The target is an SRPBCC domain-containing protein from an Armatimonadota bacterium.

Target sequence: MNLQTVIIEREFAHPLEVIFRAFVDPEISTKWIAPDGFQCIENVNEARVGGISRTVLQDREGNTSVCEGNIIEFIENQEFEIEFWLQFGDFKIEGLKNKTTFKQSDLGTKVIVELLVPEGDFVTGATAGWNQSFDNLEKQLEQSS

Starting minibinder: QYTAKEYSILIEFFWFFSPDELKSLAERLEKALEEAEEGDDEEAKLFRKHSKQMRKQLRRMKRRLKELEQ

Co-folded model of the target and the binder:
């Protein structure tokens, strides 16, 4: 299985600390992380090096998928990195990575999600999924303003 | 060609694909399942073992494709 790096970026018109908290606090991320067609039914984030990160999404027919891993880097209000696996039933794809970086920008906060995932359609799915989650976060932030 | 493991995980995310991508993925999966019926290697056995769930997802993908093309 060949792995590929993909970069997904979004700028949010909100303070960096607000955006960082929206990613690392599972009570907040539960509300926006699921792309359209899915619901987040479990969300765990032990925000420290060695901590567990686990997200379970459920589709409209009740099927679940699991994204689970360990936090290998965590720097408050700057970045974190997770080594994770995807699991469905008996199948598991391991050795995947998510490094998320938060940078101050003129209009607010630039978020850079750098993924190491299988090449091909996995890149397409990850890109589309993250962009939908970012859209949901934008909507949530607008509602709270 | 994706393995049975890769297809099994990938098709759980079919909601994210454009009509062209979804059509291509469905056609490739359907061909892989047909070829596995004639194969005798370990990969073909894995496809057959999981074929019921894969065909269920294939039907969902085809239904989604019809909706997107209307």
């Amino acid at each position: 299985m060949n792995l590929q790096t993909v970069i997904i970026e979004r700028e949010f018109a909100h303070p960096l600390e607000v955006i960082f908290r929206a990613f690392v606090d599972p009570e907040i991320s539960t509300k926006w992380i699921a792309p359209d067609g899915f619901q987040c039914i479990e969300n765990v984030n032990e925000a420290r090096v060695g901590g567990i990160s686990r997200t379970v999404l459920q589709d409209r027919e009740g099927n679940t998928s699991v994204c689970e891993g360990n936090i290998i880097e965590f720097i408050e209000n700057q970045e974190f990195e997770i080594e994770f696996w995807l699991q469905f039933g008996d199948f598991k794809i391991e050795g995947l990575k998510n490094k998320t970086t938060f940078k101050q920008s003129d209009l607010g906060t630039k978020v850079i999600v750098e993924l190491l995932v299988p090449e091909g359609d996995f890149v397409t799915g990850a890109t589309a999924g993250w962009n939908q989650s970012f859209d949901n976060l934008e909507k949530q932030l607008e509602q709270s303003s | 060609q994706y393995t049975a493991k890769e297809y099994s995980i990938l098709i759980e995310f079919f909601w994210f694909f454009s009509p062209d991508e979804l059509k291509s993925l469905a056609e490739r999966l359907e061909k892989a399942l047909e070829e596995a019926e004639e194969g005798d290697d370990e990969e073909a056995k894995l496809f057959r073992k999981h074929s019921k769930q894969m065909r269920k997802q294939l039907r969902r993908m085809k239904r989604r494709l019809k909706e997107l093309e209307q």

Every structure and outcome here is a model's prediction, not an experimental result.

Following K5F+E12K, the target is predicted to be bound far worse than by the starting design, our first template. The binder's Lys5 and Glu12, both in helix 1, lie against the target's Phe91 and Phe88, respectively. The candidate has no reliable placement, so neither mutation can be singled out.

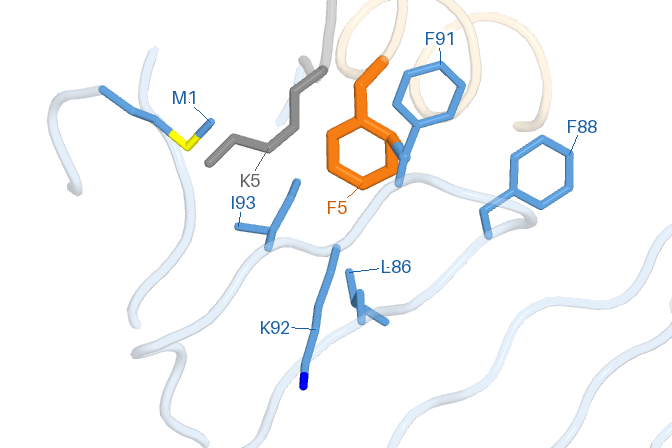
K5F near target Leu86, Phe88 and Phe91, with the old side chain gray, the new one orange and target residues blue. Throughout, dashed lines are the polar contacts of just the one model drawn; the text follows the consensus of the predictions, so the two can differ.

The interface after Q53L+R60Y, both in helix 3, is plausibly less stable. Leu53 settles against target Phe88, which glutamine only grazed. But Tyr60 trades a salt bridge with target Asp59 for a hydrogen bond to target Asn63, and binder Ile9 leaves target Phe91 and Lys92 for Pro118. The losses may outweigh the added nonpolar contact.

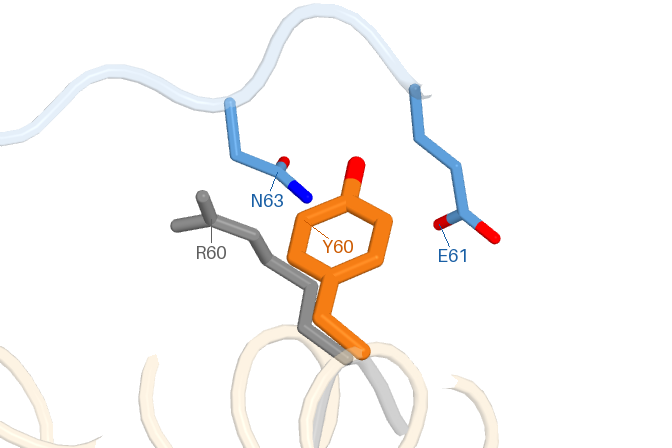
R60Y beside target Glu61 and Asn63, with the old binder laid onto the new pose.

When I9M+R28N is modeled, the complex is destabilized and its arrangement becomes uncertain. The template's Ile9 sits among target Leu86, Phe91, Lys92 and Ile93, while its Arg28, in helix 2, pairs with target Asp121. Neutral asparagine cannot keep that salt bridge, and flexible methionine may fit the patch less snugly.

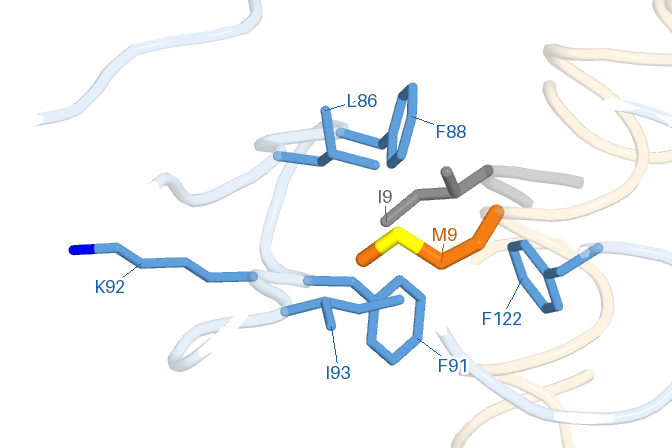
I9M among target Leu86, Phe88, Phe91 and Ile93.

With I9T+F17Y, the predicted association seems to deteriorate sharply, leaving no dependable binding mode. Threonine brings a hydroxyl to a largely nonpolar patch. Tyrosine adds another to the binder loop where Phe17 covers target Asp121, Thr124 and Gly125. Either could be costly to bury.

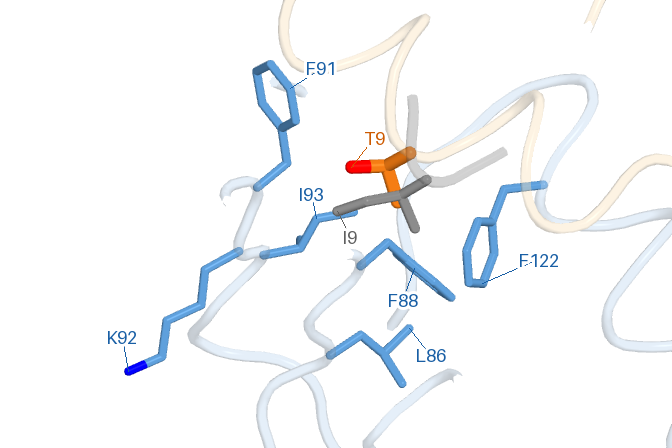
I9T facing target Leu86, Phe91, Ile93 and Phe122.

Following Y2F+E6M+F13Y, binding is expected to be much weaker than the template's. Phe2 lacks the hydroxyl that lets Tyr2, near the binder's N-terminus, hydrogen-bond to target Asp121. In helix 1, Glu6 touches target Met1, and Phe13 has no steady partner. The candidate's position is unresolved, so the lost hydroxyl is only one suspect.

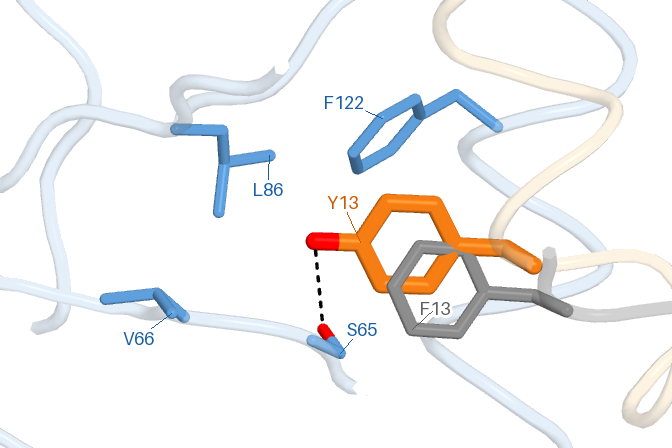
F13Y near target Ser65, Val66, Leu86 and Phe122.

After K5Y+F16S+F17D, the modeled interface is plausibly far less stable. Besides changing the binder's contact with target Phe91, this replaces the rings that cover target Pro35, Thr124, Gly125 and Gly129 with small polar groups. Asp17 might also be repelled by target Asp121, though no trustworthy pose emerges to show it.

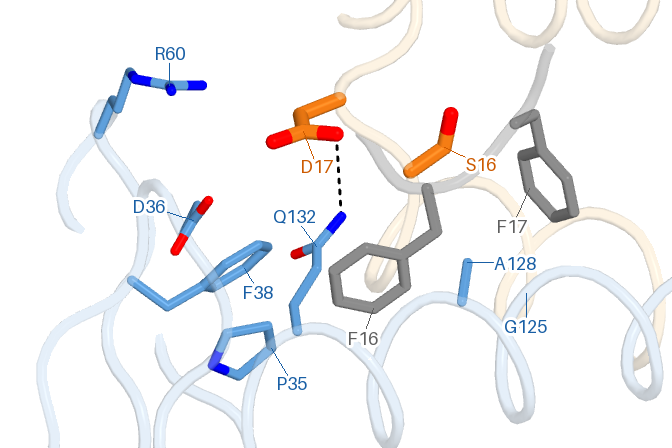
F16S+F17D near target Pro35, Phe38, Gly125 and Ala128.

When K5E+I9F+E12R is modeled, the complex is stabilized, and the candidate becomes the template. The binder shifts. Its Phe9 now meets target Leu86, Phe88, Phe91 and Phe122, an aromatic cluster well suited to another ring. Arg12 keeps glutamate's contact with target Phe88, adds Phe38, forms a salt bridge with Asp59, and hydrogen-bonds to Ser65 and the Asn63 backbone.

Binder Glu5 hydrogen-bonds to the target's Phe91 backbone, although it sits near the like charge of Asp90. Binder Phe13 takes up contact with target Phe38 as Trp15 lets go. Phe9 and Arg12 look like the main gains, but the mutations arrive together and share the credit.

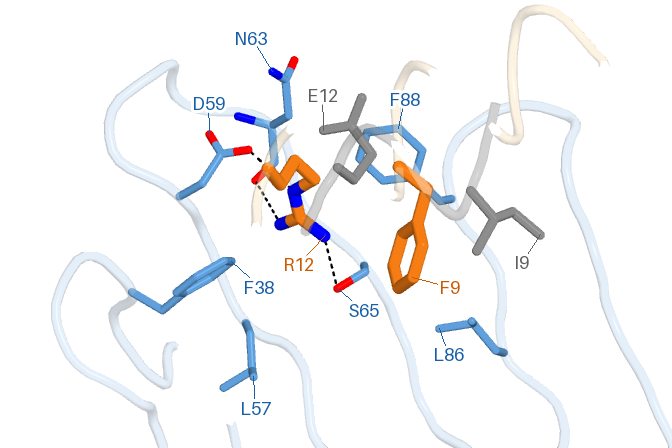
I9F+E12R among target Phe38, Asp59, Asn63, Ser65, Leu86 and Phe88.

With L10F+F13L+L25Y, the computed association seems to deteriorate badly, and the binder finds no convincing placement. Its Leu10 rests on target Asp121 and Phe122, and its Leu25, in helix 2, skims Asp121. Larger rings may crowd that area, while leucine at 13 gives up ring-to-ring contact with target Phe38.

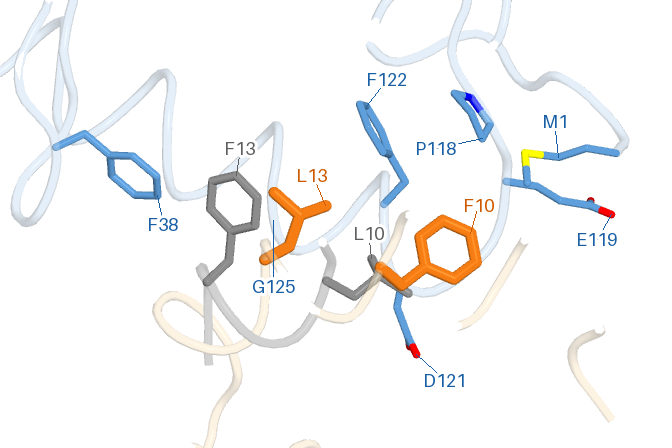
L10F+F13L near target Phe38, Asp121 and Phe122.

Following Y2H+W15E, the target is predicted to be bound better than by the template, and both mutations carry forward. His2 keeps a hydrogen bond to target Asp121, though not tyrosine's bond to its backbone. Trp15 had no steady partner left, whereas Glu15 forms a salt bridge with the target's Arg60, a likely source of the gain. Binder Arg12 also reaches the target's Leu57 backbone, and binder Phe16 picks up Phe38.

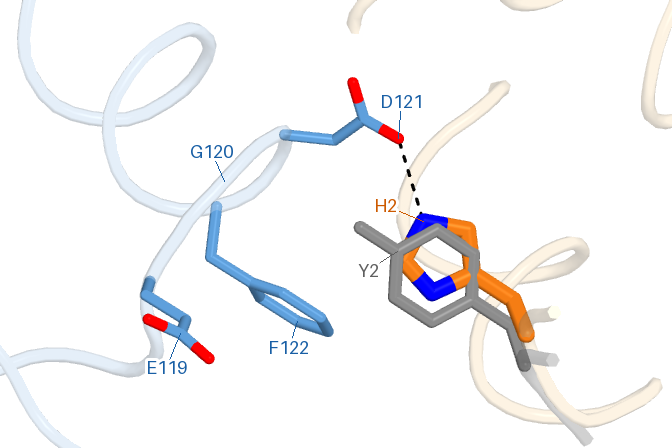
Y2H beside target Asp121 and Phe122.

The predicted interface after F13L+F17I is plausibly much less stable. The binder's rings against target Phe38 and Thr124 become branched aliphatic groups, and the model cannot settle on a pose. Being hydrophobic is apparently not enough at one or both positions.

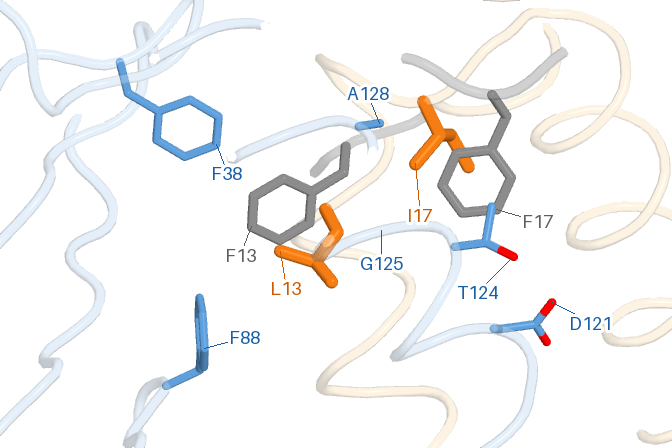
F13L+F17I near target Phe38, Thr124 and Gly125.

When E6Y+E15M+F16L is modeled, the complex is destabilized. Tyr6 gains hydrogen bonds to target Asp121, but it leaves Phe91, and binder His2 loses its own bond to that aspartate. Leu16 keeps target Pro35 and Gly129 and adds Gly125 while losing Phe38, Ala128 and Gln132. Met15 has no lasting partner, so the vanished salt bridge to target Arg60 may be part of the cost.

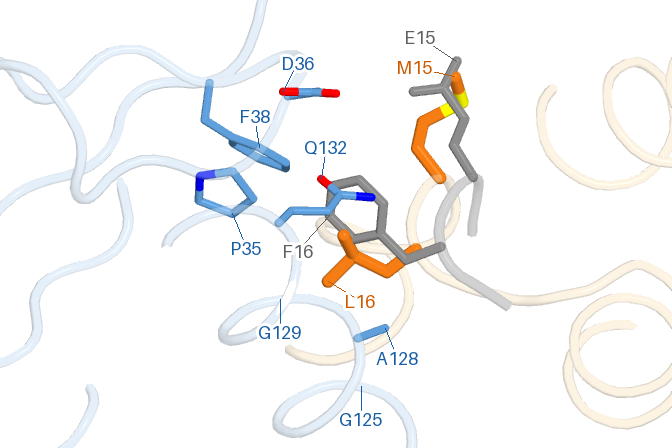
E15M+F16L near target Pro35, Phe38, Gly125 and Gly129.

With E6N+F13H+Q57L, the modeled association seems to deteriorate greatly, with no clear docking position. Shorter Asn6 may not reach target Met1, Phe91 and Phe122 as glutamate does, and His13 offers target Phe38 a smaller, more polar ring. Binder Gln57, in helix 3, only brushes target Glu61, making it a less obvious cause.

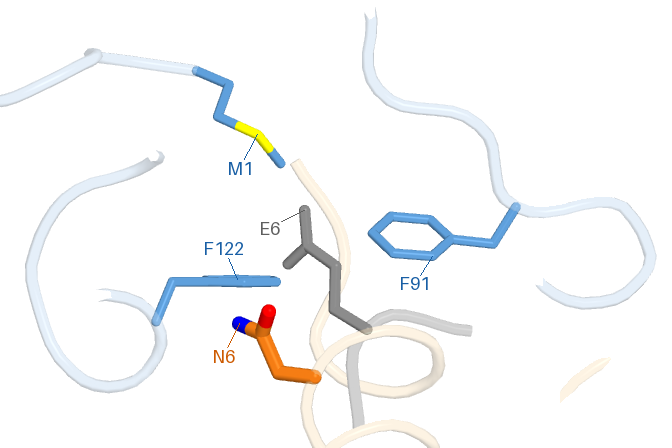
E6N near target Met1, Phe91 and Phe122, with the candidate laid onto the template's pose.

Following H2Y+R12Q+F14Y, the target is expected to be bound less well than by the template. Tyr2 regains its bond to the target's Asp121 backbone, and binder position 14 makes no steady contact either way. Gln12 still lies against target Phe38 and Phe88, but arginine's salt bridge and hydrogen bonds are gone. This suggests that the polar network matters beyond simply filling the space.

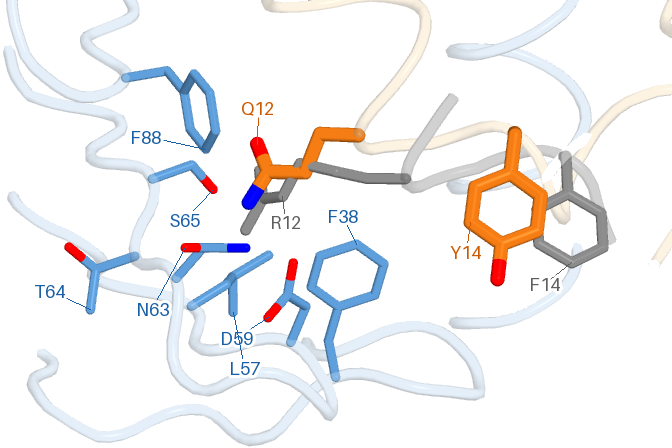
R12Q+F14Y near target Phe38, Asp59, Asn63, Ser65 and Phe88.

After F9V+L10Y+F13T, the computed interface is plausibly far less stable. Valine probably underfills the target's aromatic cluster, threonine removes the ring beside target Phe38, and tyrosine adds bulk by target Asp121 and Phe122. Without a credible pose, these effects remain guesses.

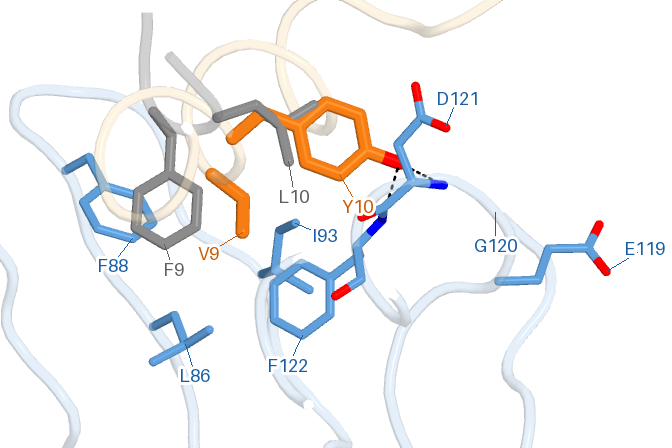
F9V+L10Y near target Leu86, Phe88, Asp121 and Phe122.

When F16A+S18P+R60K is modeled, the complex is stabilized, giving a new template. Phe16 had touched target Pro35, Phe38, Ala128, Gly129 and Gln132, yet Ala16 keeps only Ala128, so contact area does not explain the gain. Pro18 lightly touches target Thr124 and Ala128 and may stiffen the binder's loop, where Phe17 regains target Gly125. Binder Lys60 keeps the salt bridge that arginine had made with target Glu61 and avoids its close approach to the target's own Arg60, perhaps easing repulsion.

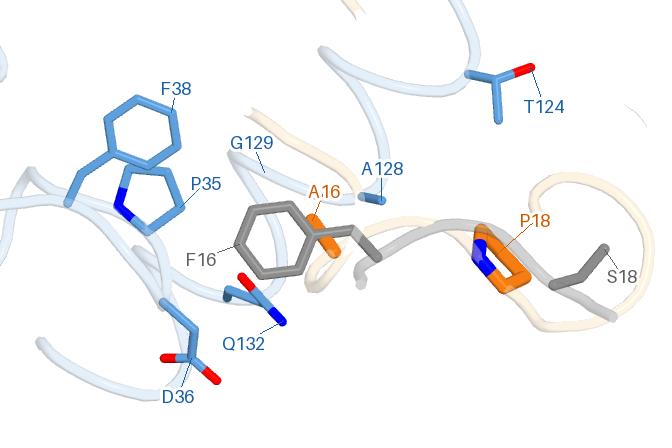
F16A+S18P near target Pro35, Thr124, Ala128 and Gln132.

With R12N+E15S+L25R, the predicted association seems to deteriorate steeply, and the binder's placement becomes unreliable. Short, neutral side chains at 12 and 15 cannot keep the salt bridges to target Asp59 and Arg60. Arg25 might in principle pair with target Asp121, but any such benefit fails to compensate.

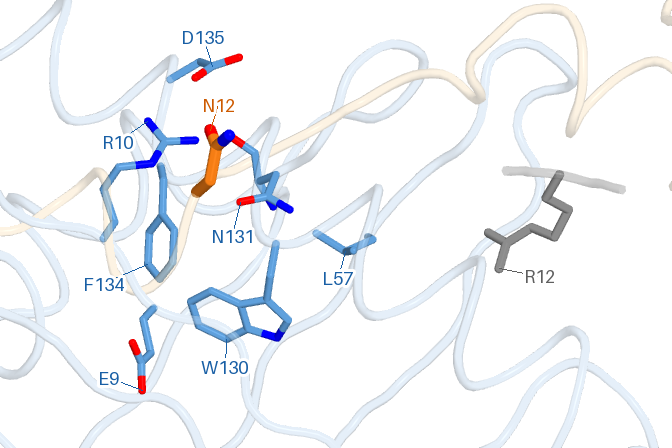
R12N with target Leu57, Trp130, Asn131 and Phe134, the candidate laid onto the template's pose.

The best design overall carries Y2H+K5E+I9F+E12R+W15E+F16A+S18P+R60K. It is predicted to bind far better than the starting design, with a confidently modeled interface.

Final sequence: QHTAEEYSFLIRFFEAFPPDELKSLAERLEKALEEAEEGDDEEAKLFRKHSKQMRKQLRKMKRRLKELEQ

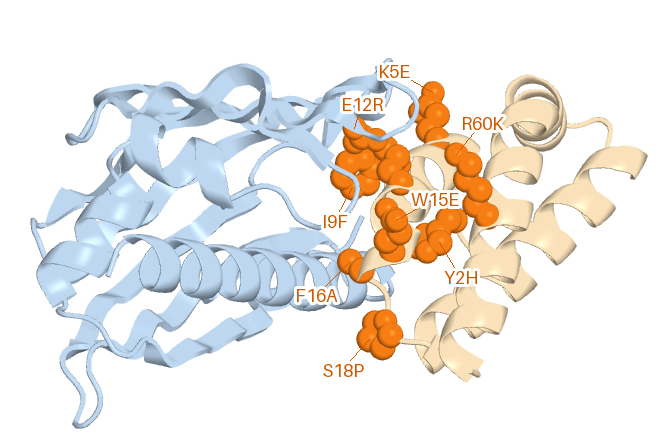
The final complex, with the target pale blue, the binder pale orange and side chains that differ from the start as orange spheres.

The predictions favor a binder whose first helix combines aromatic contacts with well-placed charges. Phe9 fills the target's Leu86, Phe88, Phe91 and Phe122 cluster, with Glu6 and Leu10 alongside. Arg12 lies across target Phe38 and Phe88 and ties into Asp59, Ser65 and nearby backbone, while Glu15 answers the target's Arg60. Binder Phe13 covers target Pro35 and Phe38, and Phe17 covers Thr124 and Gly125. Around the edges, the models favor a hydrogen-bonding side chain at binder position 2 and Arg28 for target Asp121, plus lysines at 56 and 60 for target Glu61. Position 16 can be as small as alanine, at least alongside Pro18 and Lys60.

The predictions disfavor shrinking binder position 9, enlarging Leu10, neutralizing Arg12 or Glu15, and replacing Phe13 or Phe17. Each of these was tried only alongside other mutations, so they are patterns to design by rather than isolated effects.